The target is ribosomal RNA large subunit methyltransferase H from Alphaproteobacteria.

Target sequence: MRVIVAAVGRLRDGPEAAMTVDYLQRAAQAGRQIGFKGFDLVEVEGKPPGDMRAEAAALFRATPDDARKILLDERGAEWTSRQLAEKLARWRDDGVACTTFWIGGADGASQGVKDNADEKLAFGRQTWPHRLVRVMISEQVYRAVTILCSTPYHRD

Starting nanobody, numbered sequentially along its chain: EVQLVESGGGLVQPGGSLTLSCAASGFTGTFTLMAWYRQAPGKKRELVAGILSVLLTDYMDSVKGRFTISRDNAKNSVYLQMNSLRAEDTAVYYCAALSLLGGATVYWGQGTLVTVSS

Folding the sequences together gives this model.
């Protein structure tokens, strides 16, 4: 199964993108032996920037057909790191080709993005720093892979 | 029990500076993220700044270049250096800390008042 983090906002030369890619590379290295084919960051931008409909179109274009789509949304479910690991494992075992995590722009995701998500995930009920959310989800994806590999990183 | 305690608020003139501090106690380990929020009278609480690490910070647009967030993981502490203060920065400032280890858990301080007035 492939995993994509698709984020609105191009931070490719910044420390946020660098750390996101680092977590995803570590996840790919650990996950290769257990049925994960790759972990990628895709940064997208709406034209014009801040137009939620343009941002939605950009997220959809970055998302493979038949991908499992998870939106980061403050109204979503609060998964534990073990619950995230169990979901990734279940989707892998069910033959899901790709899981895509969606991160909307600074003003959030359009209703079209919300309606097309298969799951919604929250990191609590608070709005978090938009530029940091991609780092947070990439760390949680890496942590989930370490749980599935029984690699020392996660503590309950 | 986990407790967050803010300090460093007070009365300051426009153009002045303050340093807010927040220390966490009763938590084992390192928080995923620490942040400052503020709430002016009659307004919704808004995110001011957040930090994962020294290189991984974010700010609301109106405070960029004036405010600097930092953290000390050894002390489980987060700081907000506020420079070039304006009347619109007047609010109660709240420290927040996020743990993702057992599911999303957010801890809050009780707040410290910052007043920017002539």
């Amino acid at each position: 199964m492939r995993v994509i983090v698709a984020a609105v906002g191009r931070l490719r030369d910044g420390p946020e993108a660098a750390m996101t890619v680092d977590y995803l590379q570590r996840a790919a290295q650990a996950g290769r032996q257990i049925g994960f084919k790759g972990f990628d960051l895709v940064e997208v931008e709406g034209k014009p920037p801040g137009d939620m409909r343009a941002e939605a179109a950009a997220l959809f274009r970055a998302t493979p057909d038949d991908a499992r789509k998870i939106l980061l949304d403050e109204r979503g479910a609060e998964w534990t790191s073990r619950q995230l690991a169990e979901k990734l494992a279940r989707w892998r075992d069910d033959g899901v080709a790709c899981t895509t995590f969606w991160i909307g722009g600074a003003d959030g995701a359009s209703q079209g993005v919300k309606d097309n998500a298969d799951e919604k995930l929250a990191f609590g009920r608070q709005t978090w720093p938009h530029r940091l959310v991609r780092v947070m989800i990439s760390e949680q994806v890496y942590r989930a892979v370490t749980i599935l590999c029984s690699t020392p990183y996660h503590r309950d | 029990e986990v407790q967050l305690v803010e300090s460093g608020g007070g009365l300051v003139q426009p153009g002045g500076s303050l340093t807010l501090s927040c220390a966490a106690s009763g938590f084992t380990g390192t928080f995923t993220l620490m942040a400052w929020y503020r709430q002016a009278p009659g307004k919704k609480r808004e995110l001011v700044a957040g930090i994962l690490s020294v290189l991984l910070t974010d700010y609301m647009d109106s405070v960029k270049g004036r405010f600097t967030i930092s953290r000390d993981n050894a002390k489980n502490s987060v700081y907000l250096q506020m420079n070039s203060l304006r009347a619109e920065d007047t609010a109660v400032y709240y420290c927040a800390a996020l743990s993702l280890l057992g599911g999303a858990t957010v801890y809050w301080g009780q707040g410290t008042l910052v007043t920017v007035s002539s």

Every structure and effect described here comes from a computed prediction of the interface, and none has been measured.

## Variant 1: G50→N

Does the G50→N variant show enhanced predicted affinity over the starting design, our first baseline?

Result: No, greatly diminished. G50, in the binder's CDR2, only grazes target P129 and L132, and with asparagine there the binder cannot be placed reliably. Glycine has no side chain, so there may be too little room for the replacement.

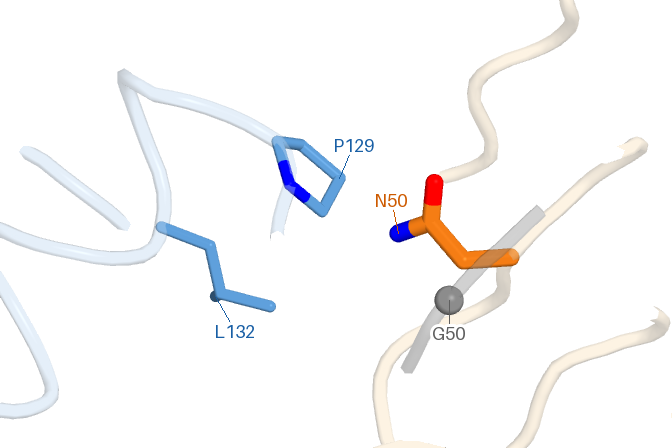
G50→N near target P129 and L132, with the old residue in gray, the new one in orange and target residues in blue. Here and below, any dashes link polar atoms that lie close in one sampled model; the discussion ignores those that don't recur across predictions.

## Variant 2: D58→P

Is the D58→P variant predicted to bind the target less well than the baseline?

Result: Yes, far less well. D58 in CDR2 rests against target P129, R131 and L132, forming a salt bridge with R131 and a hydrogen bond to its backbone. Proline can form neither bond and may distort the binder's strand, which could explain why no dependable complex emerges.

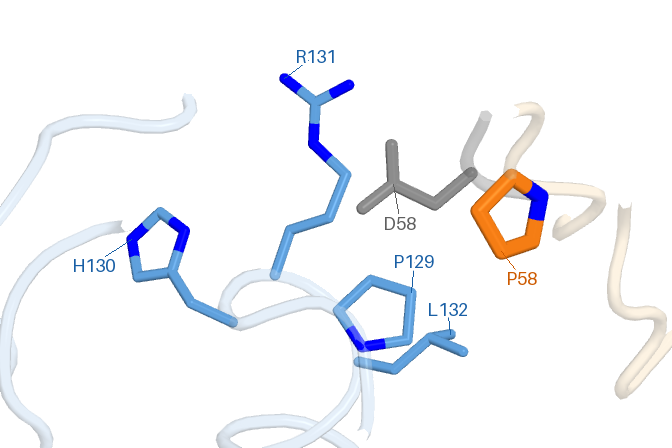
D58→P beside target P129, H130, R131 and L132.

## Variant 3: L56→V

Relative to the baseline, is the L56→V variant modelled as a tighter or a looser binder?

Result: Neither; predicted affinity is about the same, and L56 stays. This CDR2 leucine meets target P15, E16 and M19, while valine trades M19 for L132. Binder V54 picks up M19, and binder L33 loses target P129. The gains and losses appear to cancel.

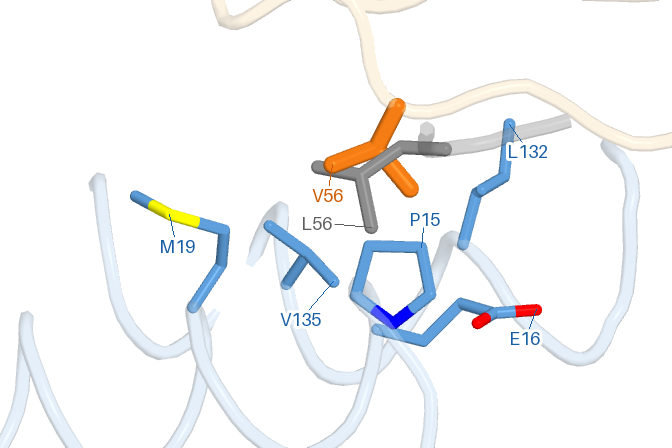
L56→V among target P15, E16, M19, L132 and V135.

## Variant 4: L98→Y

Does the L98→Y variant show higher computed affinity than the baseline?

Result: No, lower. L98 in CDR3 leans on target W128. Tyrosine keeps that contact and reaches target M136, but binder L52 loses M136 and binder L100 loses target F123. The larger ring seems to gain its contact at its neighbours' expense.

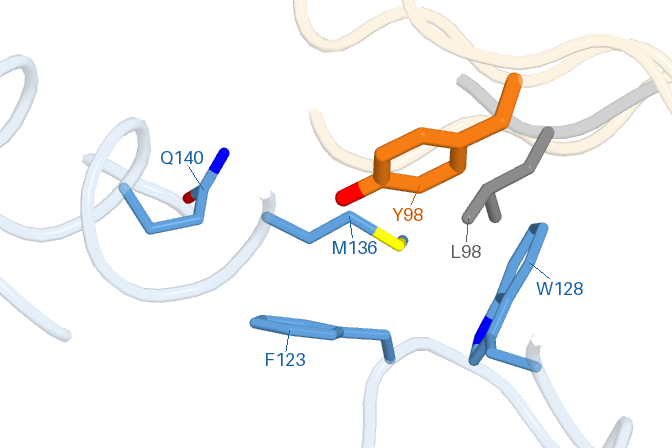
L98→Y with target F123, W128, M136 and Q140.

## Variant 5: L52→V

Is the L52→V variant expected to bind less well than the baseline?

Result: Yes, much less well. L52 in CDR2 sits against a hydrophobic patch of target helix formed by L132, V135 and M136. With valine, the binder's placement becomes uncertain, perhaps because the shorter side chain cannot span the patch.

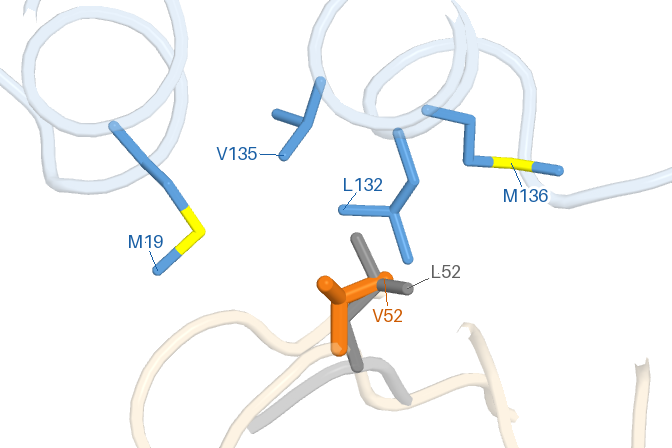
L52→V facing target M19, L132, V135 and M136.

## Variant 6: G29→F

Compared with the baseline, is the G29→F variant predicted to bind more tightly or more loosely?

Result: Far more loosely. G29 in CDR1 has no consistent contact with the target, yet the variant finds no reliable binding position. The contacts do not explain this, though the loop may need glycine's backbone freedom.

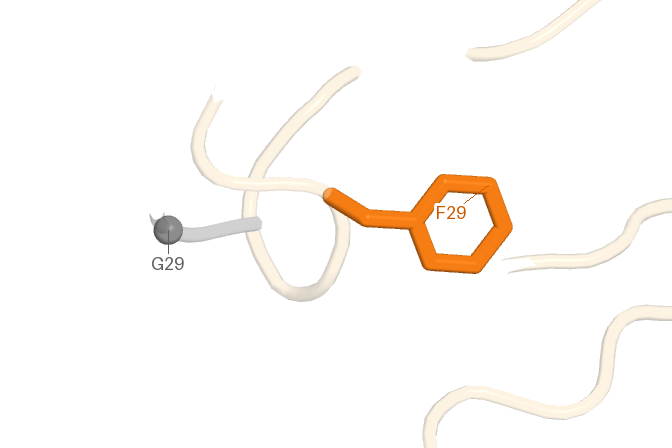
G29→F laid onto the baseline's pose, with no target residue near enough to draw.

## Variant 7: L101→F

Does the L101→F variant show enhanced modelled affinity over the baseline?

Result: No, comparable, so L101 stays. This CDR3 leucine brushes target S81, R143, H154 and R155. Phenylalanine settles against R143, as aromatic rings often do with arginine, but the contact brings no clear predicted benefit.

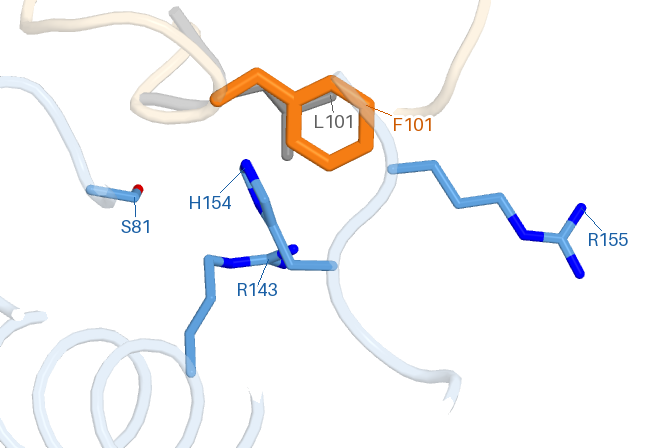
L101→F near target S81, R143, H154 and R155.

## Variant 8: I51→Y

In the prediction, does the I51→Y variant bind less well than the baseline?

Result: Yes, far less well. I51 in CDR2 makes only glancing contact with target L132, and tyrosine leaves the complex poorly defined. This position usually points into a nanobody's core, so a bulky ring might disturb the support for neighbouring binder L52.

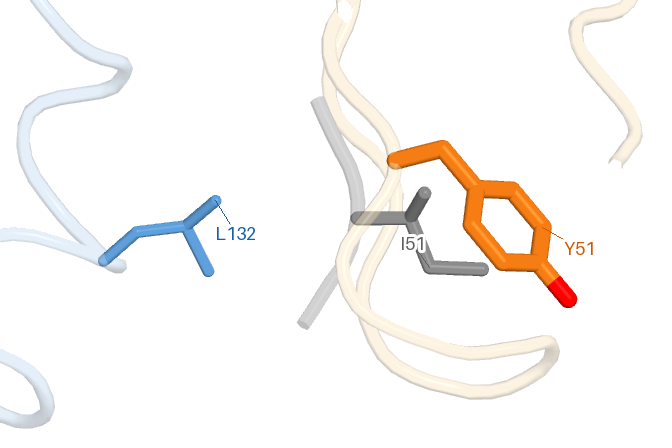
I51→Y near target L132.

## Variant 9: A104→P

Relative to the baseline, is the A104→P variant a tighter or a looser predicted binder?

Result: Much tighter, and it becomes the baseline. A104 in CDR3 touches target F123, and proline holds that contact while adding target E78. Its ring probably covers this surface more fully and may also steady the loop.

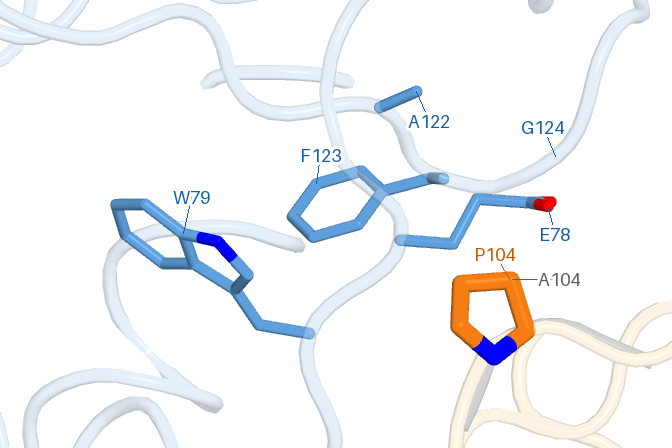
A104→P with target E78, W79, A122, F123 and G124.

## Variant 10: P104→V

Does the P104→V variant show enhanced predicted affinity over the new baseline?

Result: No, comparable, and proline is kept. Valine meets the same target residues, E78 and F123. This suggests that the gain over alanine owes more to compact nonpolar bulk than to proline's particular rigidity.

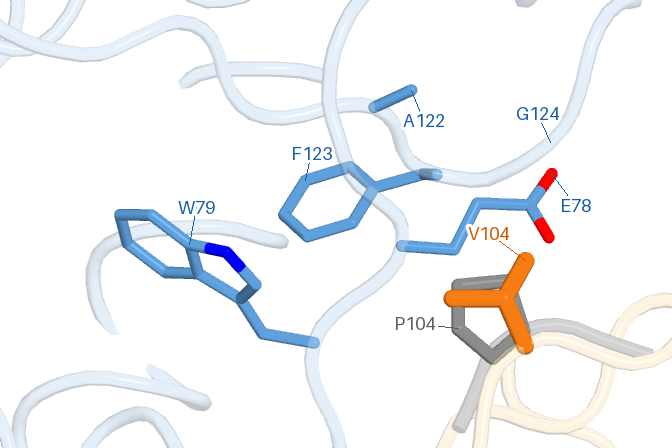
P104→V with target E78, W79, A122, F123 and G124.

## Variant 11: D58→L

Is the D58→L variant computed to bind less well than the baseline?

Result: Yes, far less well. In this baseline, binder D58 still lies against target P129, R131 and L132, although its earlier salt bridge and hydrogen bond are not seen. Leucine, like proline, yields no trustworthy complex. Backbone distortion is thus unlikely to be the whole story, and a small acidic side chain probably suits the spot beside R131.

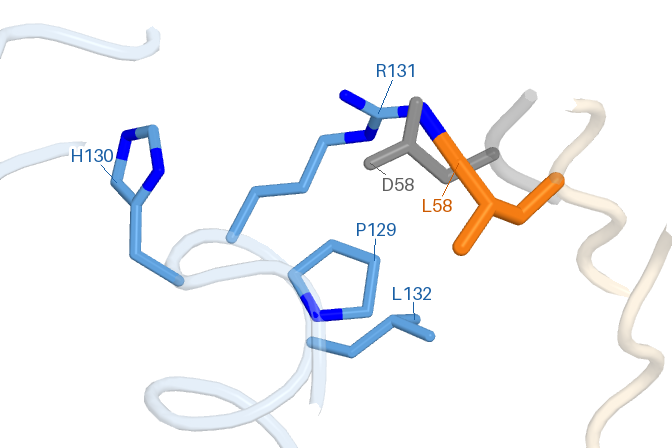
D58→L beside target P129, H130, R131 and L132.

## Variant 12: L33→I

Against the baseline, is the L33→I variant expected to be a tighter or a looser binder?

Result: Tighter, and the mutation is carried forward. In CDR1, both side chains touch target W128, P129 and M136. Elsewhere, binder T32 gains target M136 and binder A35 gains target W128, while binder K64 comes near the similarly charged target R131. Isoleucine's different branching may seat CDR1 well enough to outweigh any repulsion.

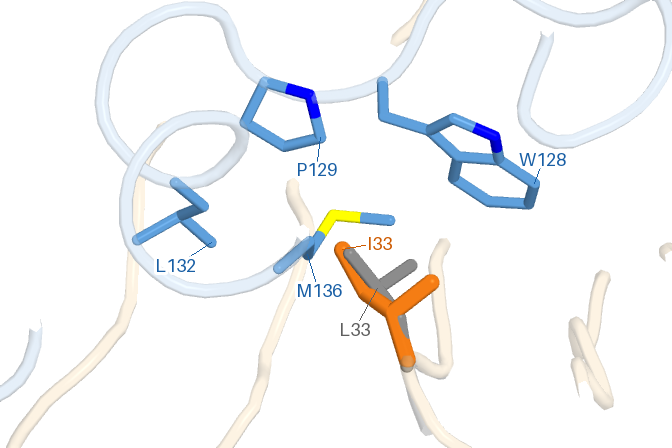
L33→I among target W128, P129, L132 and M136.

## Variant 13: T57→A

Does the T57→A variant show enhanced computed affinity over the baseline?

Result: Yes, enhanced, and it becomes the baseline. Threonine at this CDR2 position skims target E16 and L132, and alanine skims only L132. Binder V54, however, now reaches target M19, so the smaller residue may help indirectly by letting the loop settle.

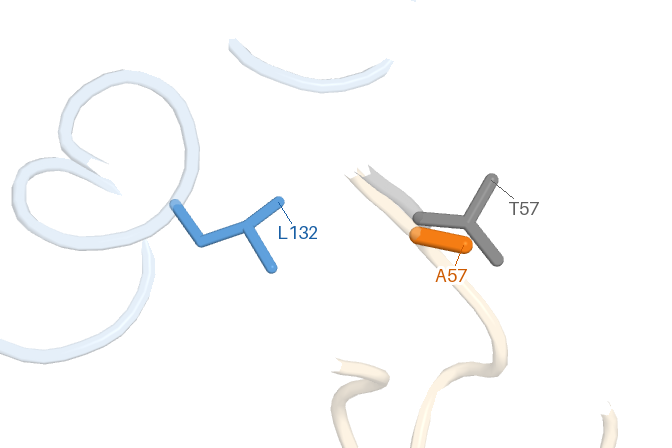
T57→A near target L132.

## Variant 14: T32→N

Is the T32→N variant predicted to bind less well than the baseline?

Result: No, about as well, and T32 stays. This CDR1 threonine rests on target M136, whereas asparagine only brushes target E139 and Q140. The threonine's contact therefore seems dispensable.

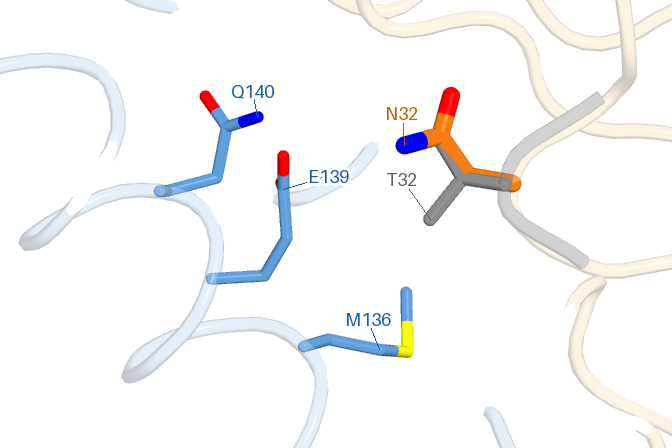
T32→N near target M136, E139 and Q140.

## Variant 15: P104→F

Relative to the baseline, is the P104→F variant modelled as a tighter or a looser binder?

Result: Much looser. Phenylalanine keeps proline's contact with target E78 and reaches W79 and T80, but gives up F123. Elsewhere, binder L101 gains target R143, and binder K64 is no longer close to target R131. Alanine, proline and valine all touch F123, so the aromatic ring is probably too large for their niche.

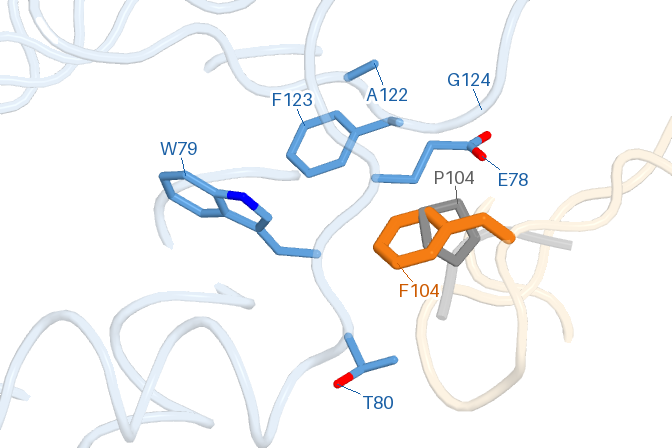
P104→F with target E78, W79, T80 and F123.

## Variant 16: L98→D

Does the L98→D variant show enhanced predicted affinity over the baseline?

Result: No, sharply diminished. In the baseline, binder L98 nestles against target F123 and W128. With aspartate the binder docks differently, and D98 forms a salt bridge with target R131 while lying near the negatively charged target E16. The cost of burying a charge against aromatic rings likely disfavors the original arrangement.

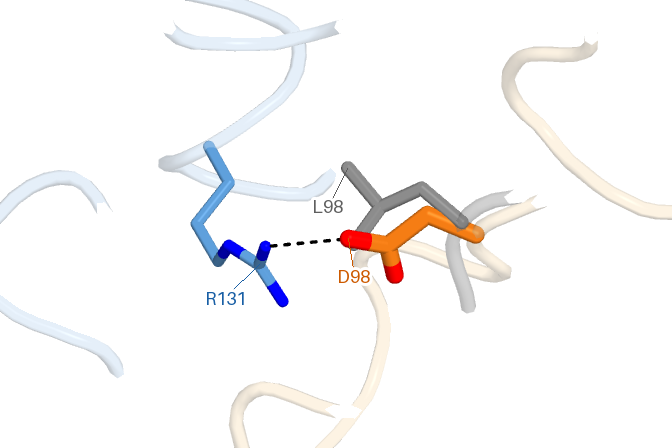
L98→D near target R131, with the baseline binder laid onto the new pose.

## The best design

The best design is L33→I + T57→A + A104→P. Its interface is modelled with confidence, and it is predicted to bind far better than the starting nanobody.

Final sequence: EVQLVESGGGLVQPGGSLTLSCAASGFTGTFTIMAWYRQAPGKKRELVAGILSVLLADYMDSVKGRFTISRDNAKNSVYLQMNSLRAEDTAVYYCAALSLLGGPTVYWGQGTLVTVSS

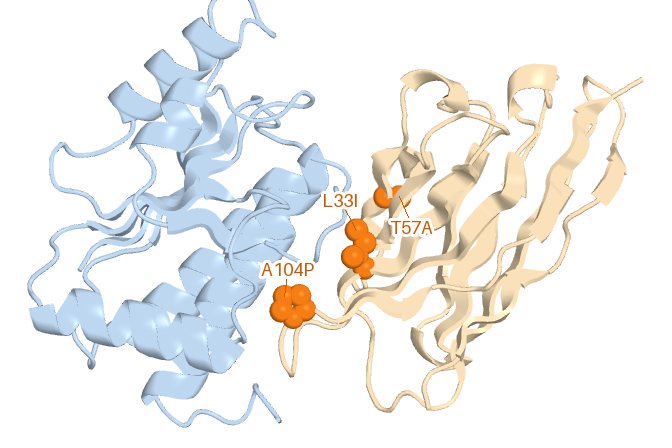
The whole final complex, with the target in pale blue, the binder in pale orange and the side chains of L33→I + T57→A + A104→P as orange spheres.

## What this target wants

The predictions favor closely fitted aliphatic side chains over the target's hydrophobic surface. Binder I33 covers target W128 and M136, binder L52 covers target L132, V135 and M136, and binder L98 covers target F123 and W128. Around them, binder Y37, L47, L100, V106 and W108 line the target loop from F123 to P129, with Y37 hydrogen-bonding to the backbone of target T127, though no variant tests these positions.

On the binder, the predictions also favor proline or valine at 104 against target E78 and F123, aspartate at 58 beside target R131, and alanine over threonine at 57. Binder positions 32, 56 and 101 each tolerate the one substitution tried.

The binder changes they disfavor are aromatic bulk at 51, 98 or 104, a negative charge at 98, shortening L52 to valine, proline or leucine at 58, and the larger residues tried at G29 and G50. A new contact appears to be worth little if it displaces the existing fit against target F123 or M136.